The target is a DUF2087 domain-containing protein from Actinomycetes.

Target sequence: MVEGPLTESERREVLRACMADGRITAIPVRRAARLVLLDQVARAFEPGVRYSEAEVNAVLSGFSANVAVLRRGLVDEGFMERDRTRYWRCGGTVEV

Starting minibinder sequence: MSRRARELIAYLRRLIRDPGFSEEDREFFRELIAMIEAGELSERDVVELRRQLEEEVRAHRAAQ

Structure prediction before any mutation:
Amino acid sequence: MVEGPLTESERREVLRACMADGRITAIPVRRAARLVLLDQVARAFEPGVRYSEAEVNAVLSGFSANVAVLRRGLVDEGFMERDRTRYWRCGGTVEV
Amino acid sequence: MSRRARELIAYLRRLIRDPGFSEEDREFFRELIAMIEAGELSERDVVELRRQLEEEVRAHRAAQ
């Protein structure tokens, strides 16, 4: 998928393929699919809240043992930002 | 660096050389190598990452 919003149908297909029972079963190699997964994971973080790294890791451990890969991906792809001590959500789909 | 971490890096380097993967795929594999070399993955992370990658690569090749 090219850059830009994915359809809801496309998002559901990706999530079905790489998640089961709220856990990640495969980390997509293709970036477009991986972005969908990261967006889903980002929803676990409340906008406007600052988290320590330990708090981020605790949330991410509910999805996968690969906490560092997820945490790095969330920051690198712009779903979260960080400074020396804190992380906060800055992107992704907002529930209404 | 642990033996499993070294083996995972070697595996990732083989994937980078595989013509069945795109340049975007190779960029992801290089980033994973950089994370492992920087000590960002625990032994448990390394084991689980290897398992998840092998499953995804198998699925990727089956779709080729």
């Amino acid at each position: 998928m090219v850059e830009g919003p994915l359809t809801e149908s496309e998002r559901r297909e990706v999530l079905r393929a790489c998640m089961a029972d709220g856990r990640i079963t495969a980390i997509p190699v293709r970036r477009a699919a991986r972005l969908v997964l990261l967006d889903q994971v980002a929803r676990a973080f409340e906008p406007g809240v600052r988290y320590s790294e330990a708090e981020v890791n605790a949330v991410l451990s509910g999805f996968s043992a690969n906490v560092a890969v997820l945490r790095r991906g969330l920051v690198d792809e712009g779903f979260m930002e960080r400074d020396r001590t804190r992380y906060w959500r800055c992107g992704g789909t907002v529930e209404v | 660096m642990s033996r499993r971490a070294r083996e995972l890096i070697a595996y990732l380097r083989r994937l980078i050389r595989d013509p069945g993967f795109s340049e975007e795929d190779r960029e992801f594999f290089r980033e994973l190598i950089a994370m492992i070399e920087a000590g960002e993955l625990s032994e448990r992370d390394v084991v689980e990452l290897r398992r998840q990658l092998e499953e995804e690569v198998r699925a990727h090749r089956a779709a080729q």

All structures and effects on binding described here came from computation rather than experiment.

## Mutant 1: F29D

F29D left the design a far weaker predicted binder. In the starting design, F29 on binder helix 2 rested against target V29, whereas the mutant could not be placed reliably. Putting a charge into a nonpolar contact probably carried a heavy desolvation cost, and F29 stayed.

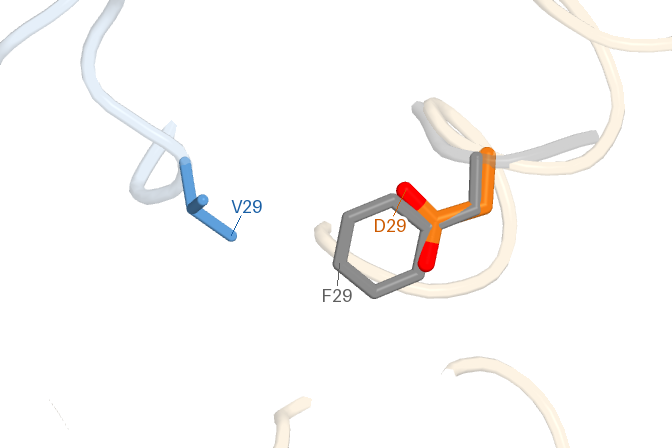
F29D laid onto the earlier pose beside target V29, with the old side chain gray, the new one orange and the target residue blue. Throughout, dashed lines are the polar contacts of just the one model drawn; the text follows the consensus of the predictions, so the two can differ.

## Mutant 2: Q52S

Q52S appeared to leave predicted affinity higher. On binder helix 3, Q52 had touched target I27 and hydrogen-bonded to target N66. Serine instead bonded to the backbone of I27, suggesting that a short polar side chain suited the spacing here. The replacement was carried forward.

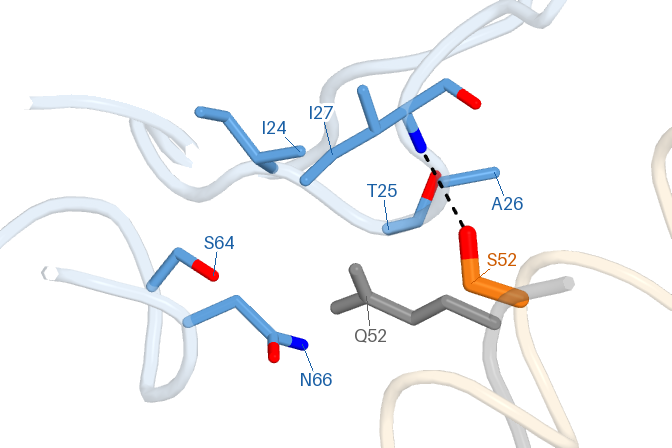
Q52S with target I24, T25, A26, I27, S64 and N66.

## Mutant 3: D25F and M35V

Together, D25F and M35V were predicted to be highly detrimental to binding relative to the best design so far. On binder helix 2, D25 had contacted target V29, while M35 had spanned target A68, V69 and R72. No dependable pose emerged. Valine may have lacked the reach, or phenylalanine may have crowded its site, but their effects could not be separated. Neither was kept.

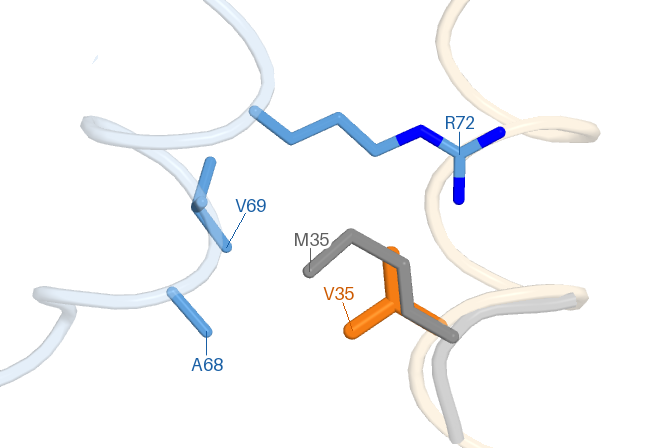
M35V laid onto the earlier pose, with target A68, V69 and R72.

## Mutant 4: D25M and E56M

Judged against the best design so far, D25M with E56M conferred diminished predicted binding. Binder M25 still touched target V29, but position 56 on helix 3 traded target A26, I27 and P28 for V29. The binder shifted: its E31 gained a salt bridge to target R34, while its F21 and F29 lost V29. The methionines may have displaced those aromatic rings, and both were dropped.

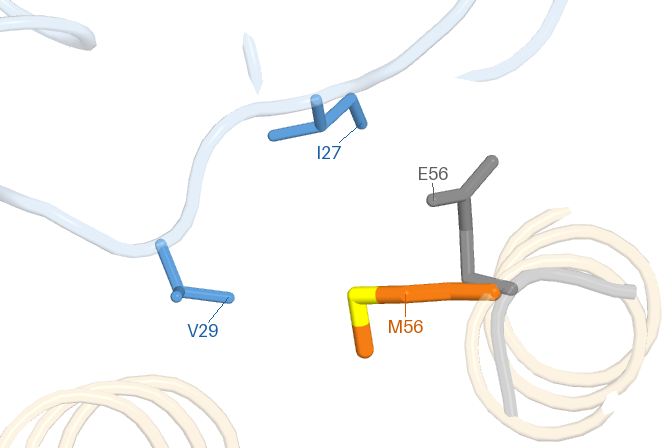
E56M with target I27 and V29, the old binder laid onto the new pose.

## Mutant 5: S52W

Given S52W, the binder was expected to bind far worse. The hydroxyl that had bonded to the backbone of target I27 was gone, and the complex could not be modelled with confidence. Tryptophan was probably too bulky so close to the target loop. S52 stayed.

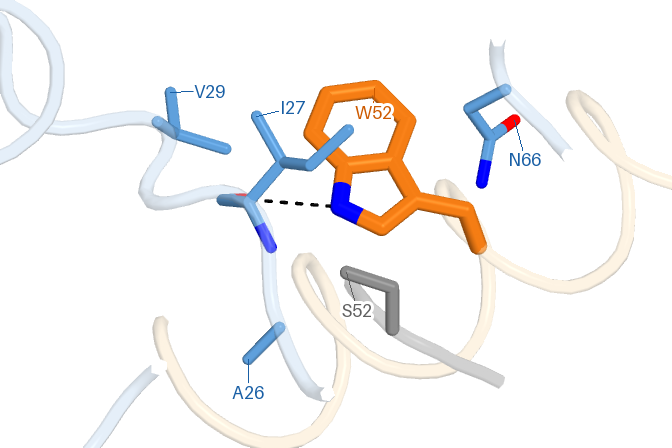
S52W with target A26, I27, V29 and N66.

## Mutant 6: E48N

E48N made for a weaker predicted binder. On binder helix 3, E48 had only grazed target A65 and N66. Asparagine settled against A65, but binder R51 lost its hydrogen bond to the backbone of target T25. The glutamate's charge may have helped orient R51, one helical turn away, and E48 was retained.

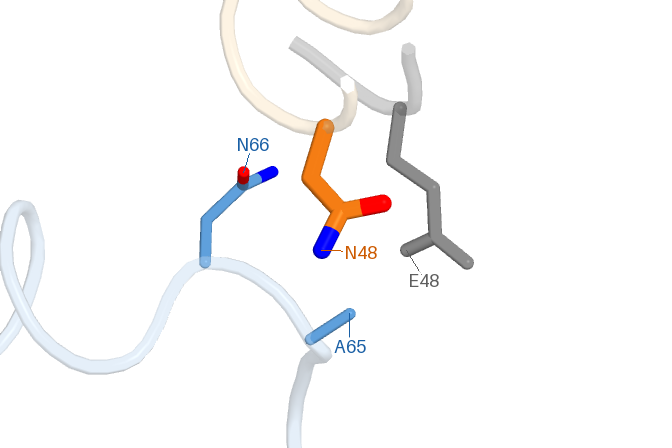
E48N with target A65 and N66.

## Mutant 7: E24D and S52Q

E24D plus S52Q seemed to leave computed affinity lower. On binder helix 2, E24 had formed a salt bridge with target R31, which the shorter aspartate scarcely reached. Binder Q52 regained its original contacts at the expense of the bond to target I27's backbone, and binder R51 let go of target T25. Either replacement could have contributed, and neither was kept.

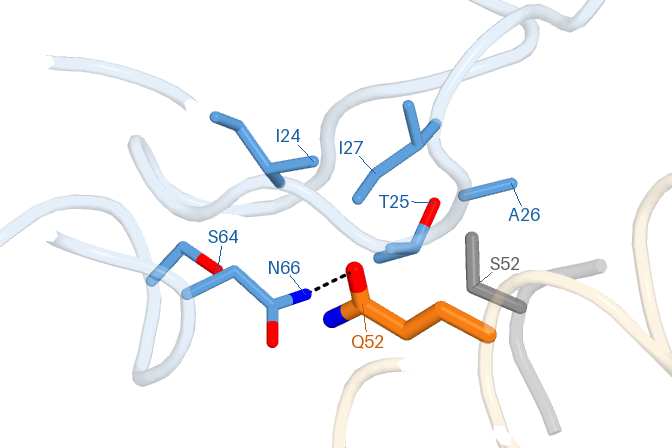
S52Q with target I24, T25, A26, I27, S64 and N66.

## Mutant 8: F28Y and E56S

F28Y and E56S together were predicted to be highly beneficial for binding. On binder helix 2, F28 had lain against target V29 and R34, while tyrosine kept only R34. Binder position 56 exchanged contacts with target A26, I27 and P28 for a hydrogen bond to the I27 backbone. This mutant alone could not show which change mattered. It became the best design so far.

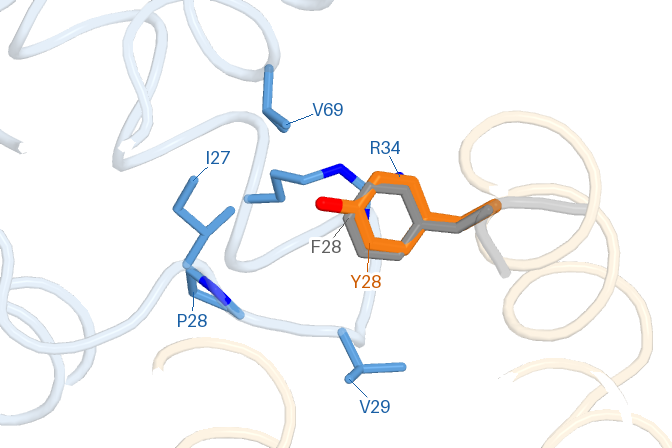
F28Y with target I27, P28, V29, R34 and V69.

## Mutant 9: S52Q

Compared with the best design so far, S52Q conferred greatly diminished predicted binding. Binder S52 had been hydrogen-bonding to both target N66 and the backbone of target I27, whereas glutamine merely leaned on target A26. Binder L49 also lost its backbone bond to N66 and its contact with target V69. The longer side chain probably kept helix 3 from seating closely, so serine remained.

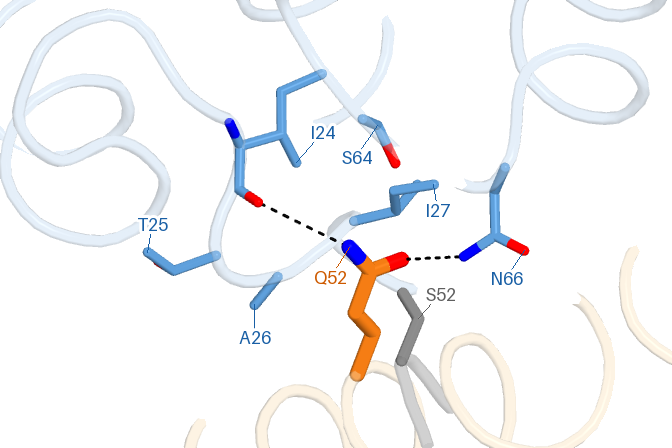
S52Q among target I24, T25, A26, I27, S64 and N66.

## Mutant 10: Y28F

With Y28F, the binder was expected to bind about the same. Both rings lay against target R34, and phenylalanine also reached target V29. The hydroxyl thus seemed dispensable, which pointed to E56S as the main source of the gain in mutant 8. Y28 stayed.

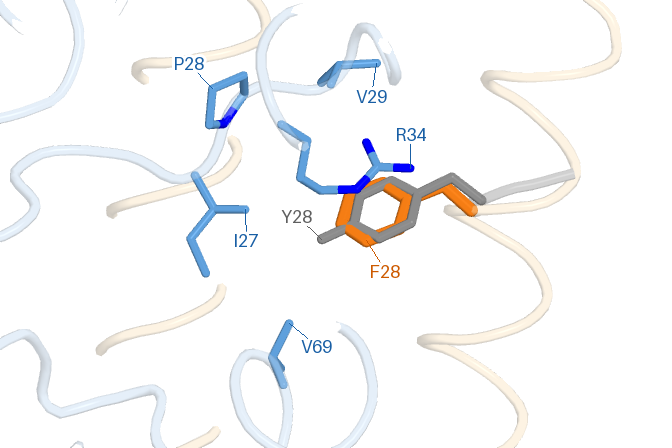
Y28F with target I27, P28, V29, R34 and V69.

## Mutant 11: M35E

M35E left the design a much weaker binder in the prediction. Glutamate formed a salt bridge with target R72 but gave up methionine's contacts with target A68 and V69. The bridge from binder E24 to target R31 also disappeared. An ion pair apparently could not substitute for covering this nonpolar patch, and M35 was retained.

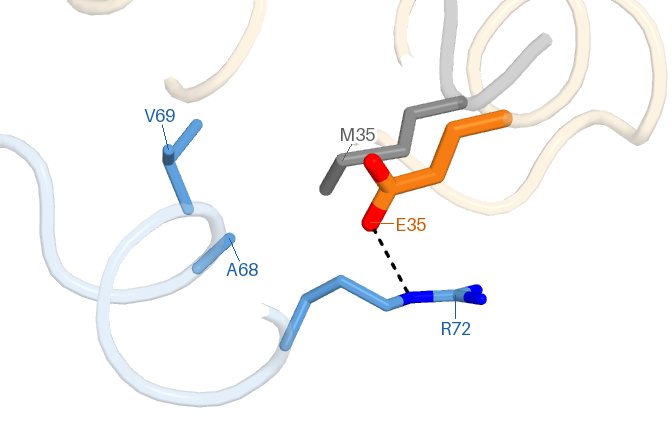
M35E with target A68, V69 and R72.

## Mutant 12: D45E

D45E appeared to raise modelled affinity. On binder helix 3, D45 had only brushed target A65, N66 and A68. Glutamate hydrogen-bonded to the backbone of target V67 and A68, and binder E48 gained contact with N66. The extra methylene probably let the carboxylate reach the start of a target helix, where exposed backbone NH groups favor negative charge. E45 was carried forward.

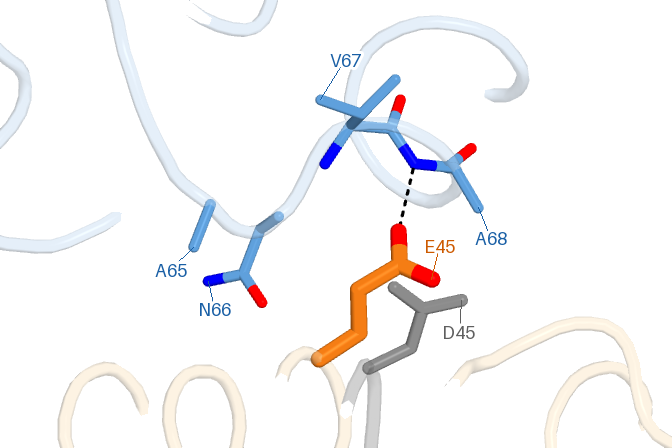
D45E with target A65, N66, V67 and A68.

## Mutant 13: E48L

E48L was predicted to be detrimental to binding relative to the best design so far. Leucine kept the contact with target A65 but lost target N66. As with asparagine, binder R51 no longer bonded to target T25, supporting the idea that glutamate held that arginine in position. E48 stayed.

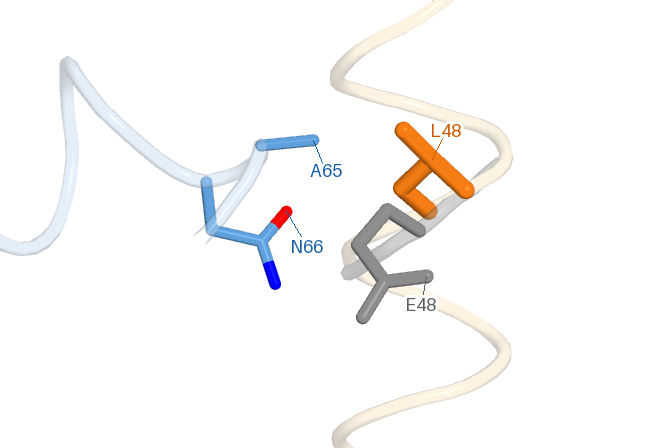
E48L with target A65 and N66.

## Mutant 14: E40Q

Against the best design so far, E40Q conferred essentially no change in predicted binding. In a binder loop, E40 had formed a salt bridge with target R72, while glutamine only skimmed target A68 and R72. The bridge seemed worth little, perhaps because water competed for both charges. The replacement was not adopted.

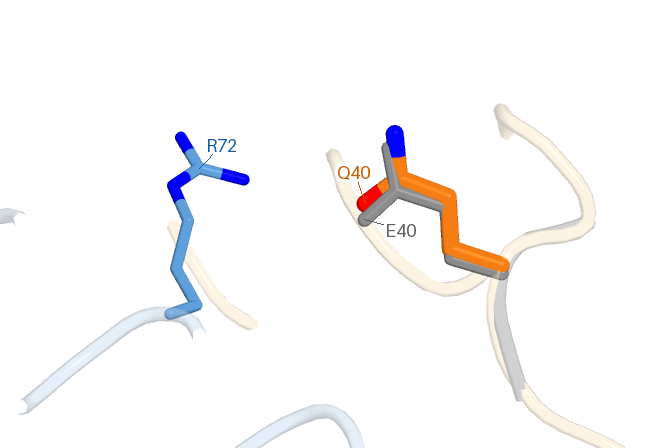
E40Q with target R72.

## Mutant 15: R44E

Given R44E, the binder was expected to bind much as before. On binder helix 3, R44 had hardly reached target A65, and glutamate made fuller contact with it. Tolerance of a charge reversal suggested a peripheral position. R44 remained.

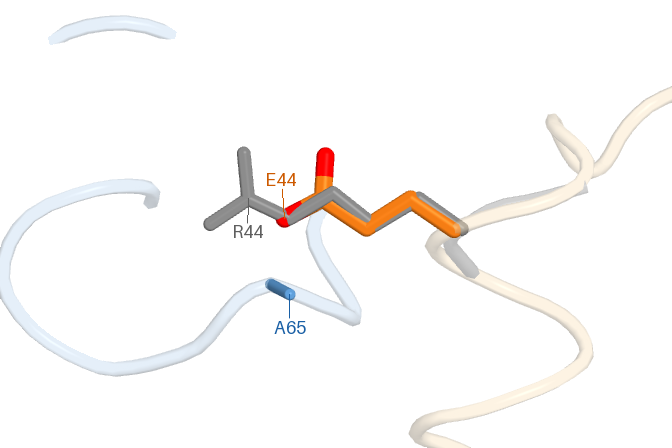
R44E with target A65.

## Mutant 16: D25N and S52Q

D25N with S52Q produced a far weaker predicted binder. Binder N25 still touched target V29. Binder Q52 lost serine's bond to the backbone of target I27, but bonded to target I24, S64 and N66. Elsewhere, binder E24 lost its salt bridge, L49 its contact with target V69 and R51 its bond to target T25. Those losses may have outweighed the new contacts, in keeping with mutant 9, although D25N could also have contributed. Neither was kept.

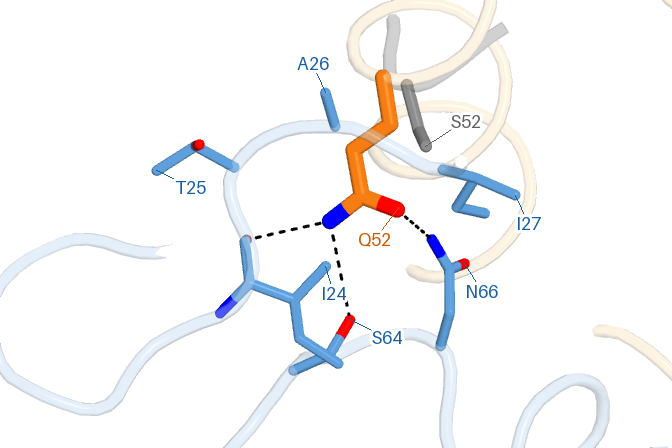
S52Q beside target I24, T25, A26, I27, S64 and N66.

## The resulting design

The overall best was mutant 12, carrying F28Y, D45E, Q52S and E56S. It had a confidently modelled interface and was predicted to bind far better than the start.

Final sequence: MSRRARELIAYLRRLIRDPGFSEEDREYFRELIAMIEAGELSEREVVELRRSLEESVRAHRAAQ

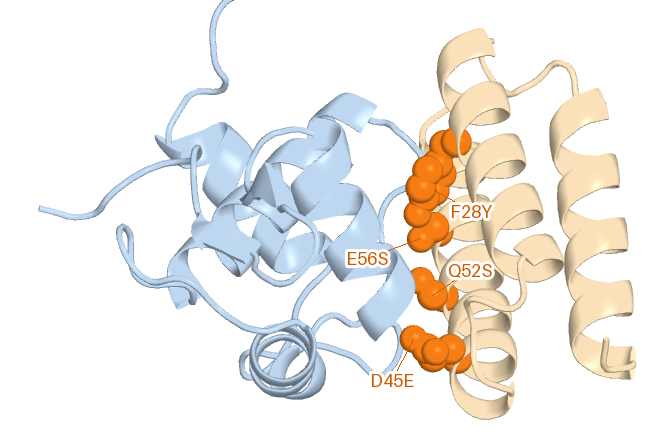
The whole final complex, with the target pale blue, the binder pale orange and side chains that differ from the start as orange spheres.

The predictions favored nonpolar cover for two target patches: V29, met by binder F21 and F29, and the surface around V69, met by binder L32, M35 and L49. Either phenylalanine or tyrosine served at binder position 28, against target R34.

They also favored hydrogen bonds to the target backbone from side chains of suitable length: serines at binder positions 52 and 56 for target I27, and glutamate at 45 for target V67 and A68. Glutamate was preferred at binder position 48, possibly to support R51. The salt bridge from binder E24 to target R31 may have helped, but was never tested alone, while binder positions 40 and 44 tolerated the replacements tried.

The changes to avoid in the binder, as far as the predictions showed, were acidic residues at 29 or 35, larger side chains at 52, and loss of the glutamate at 48.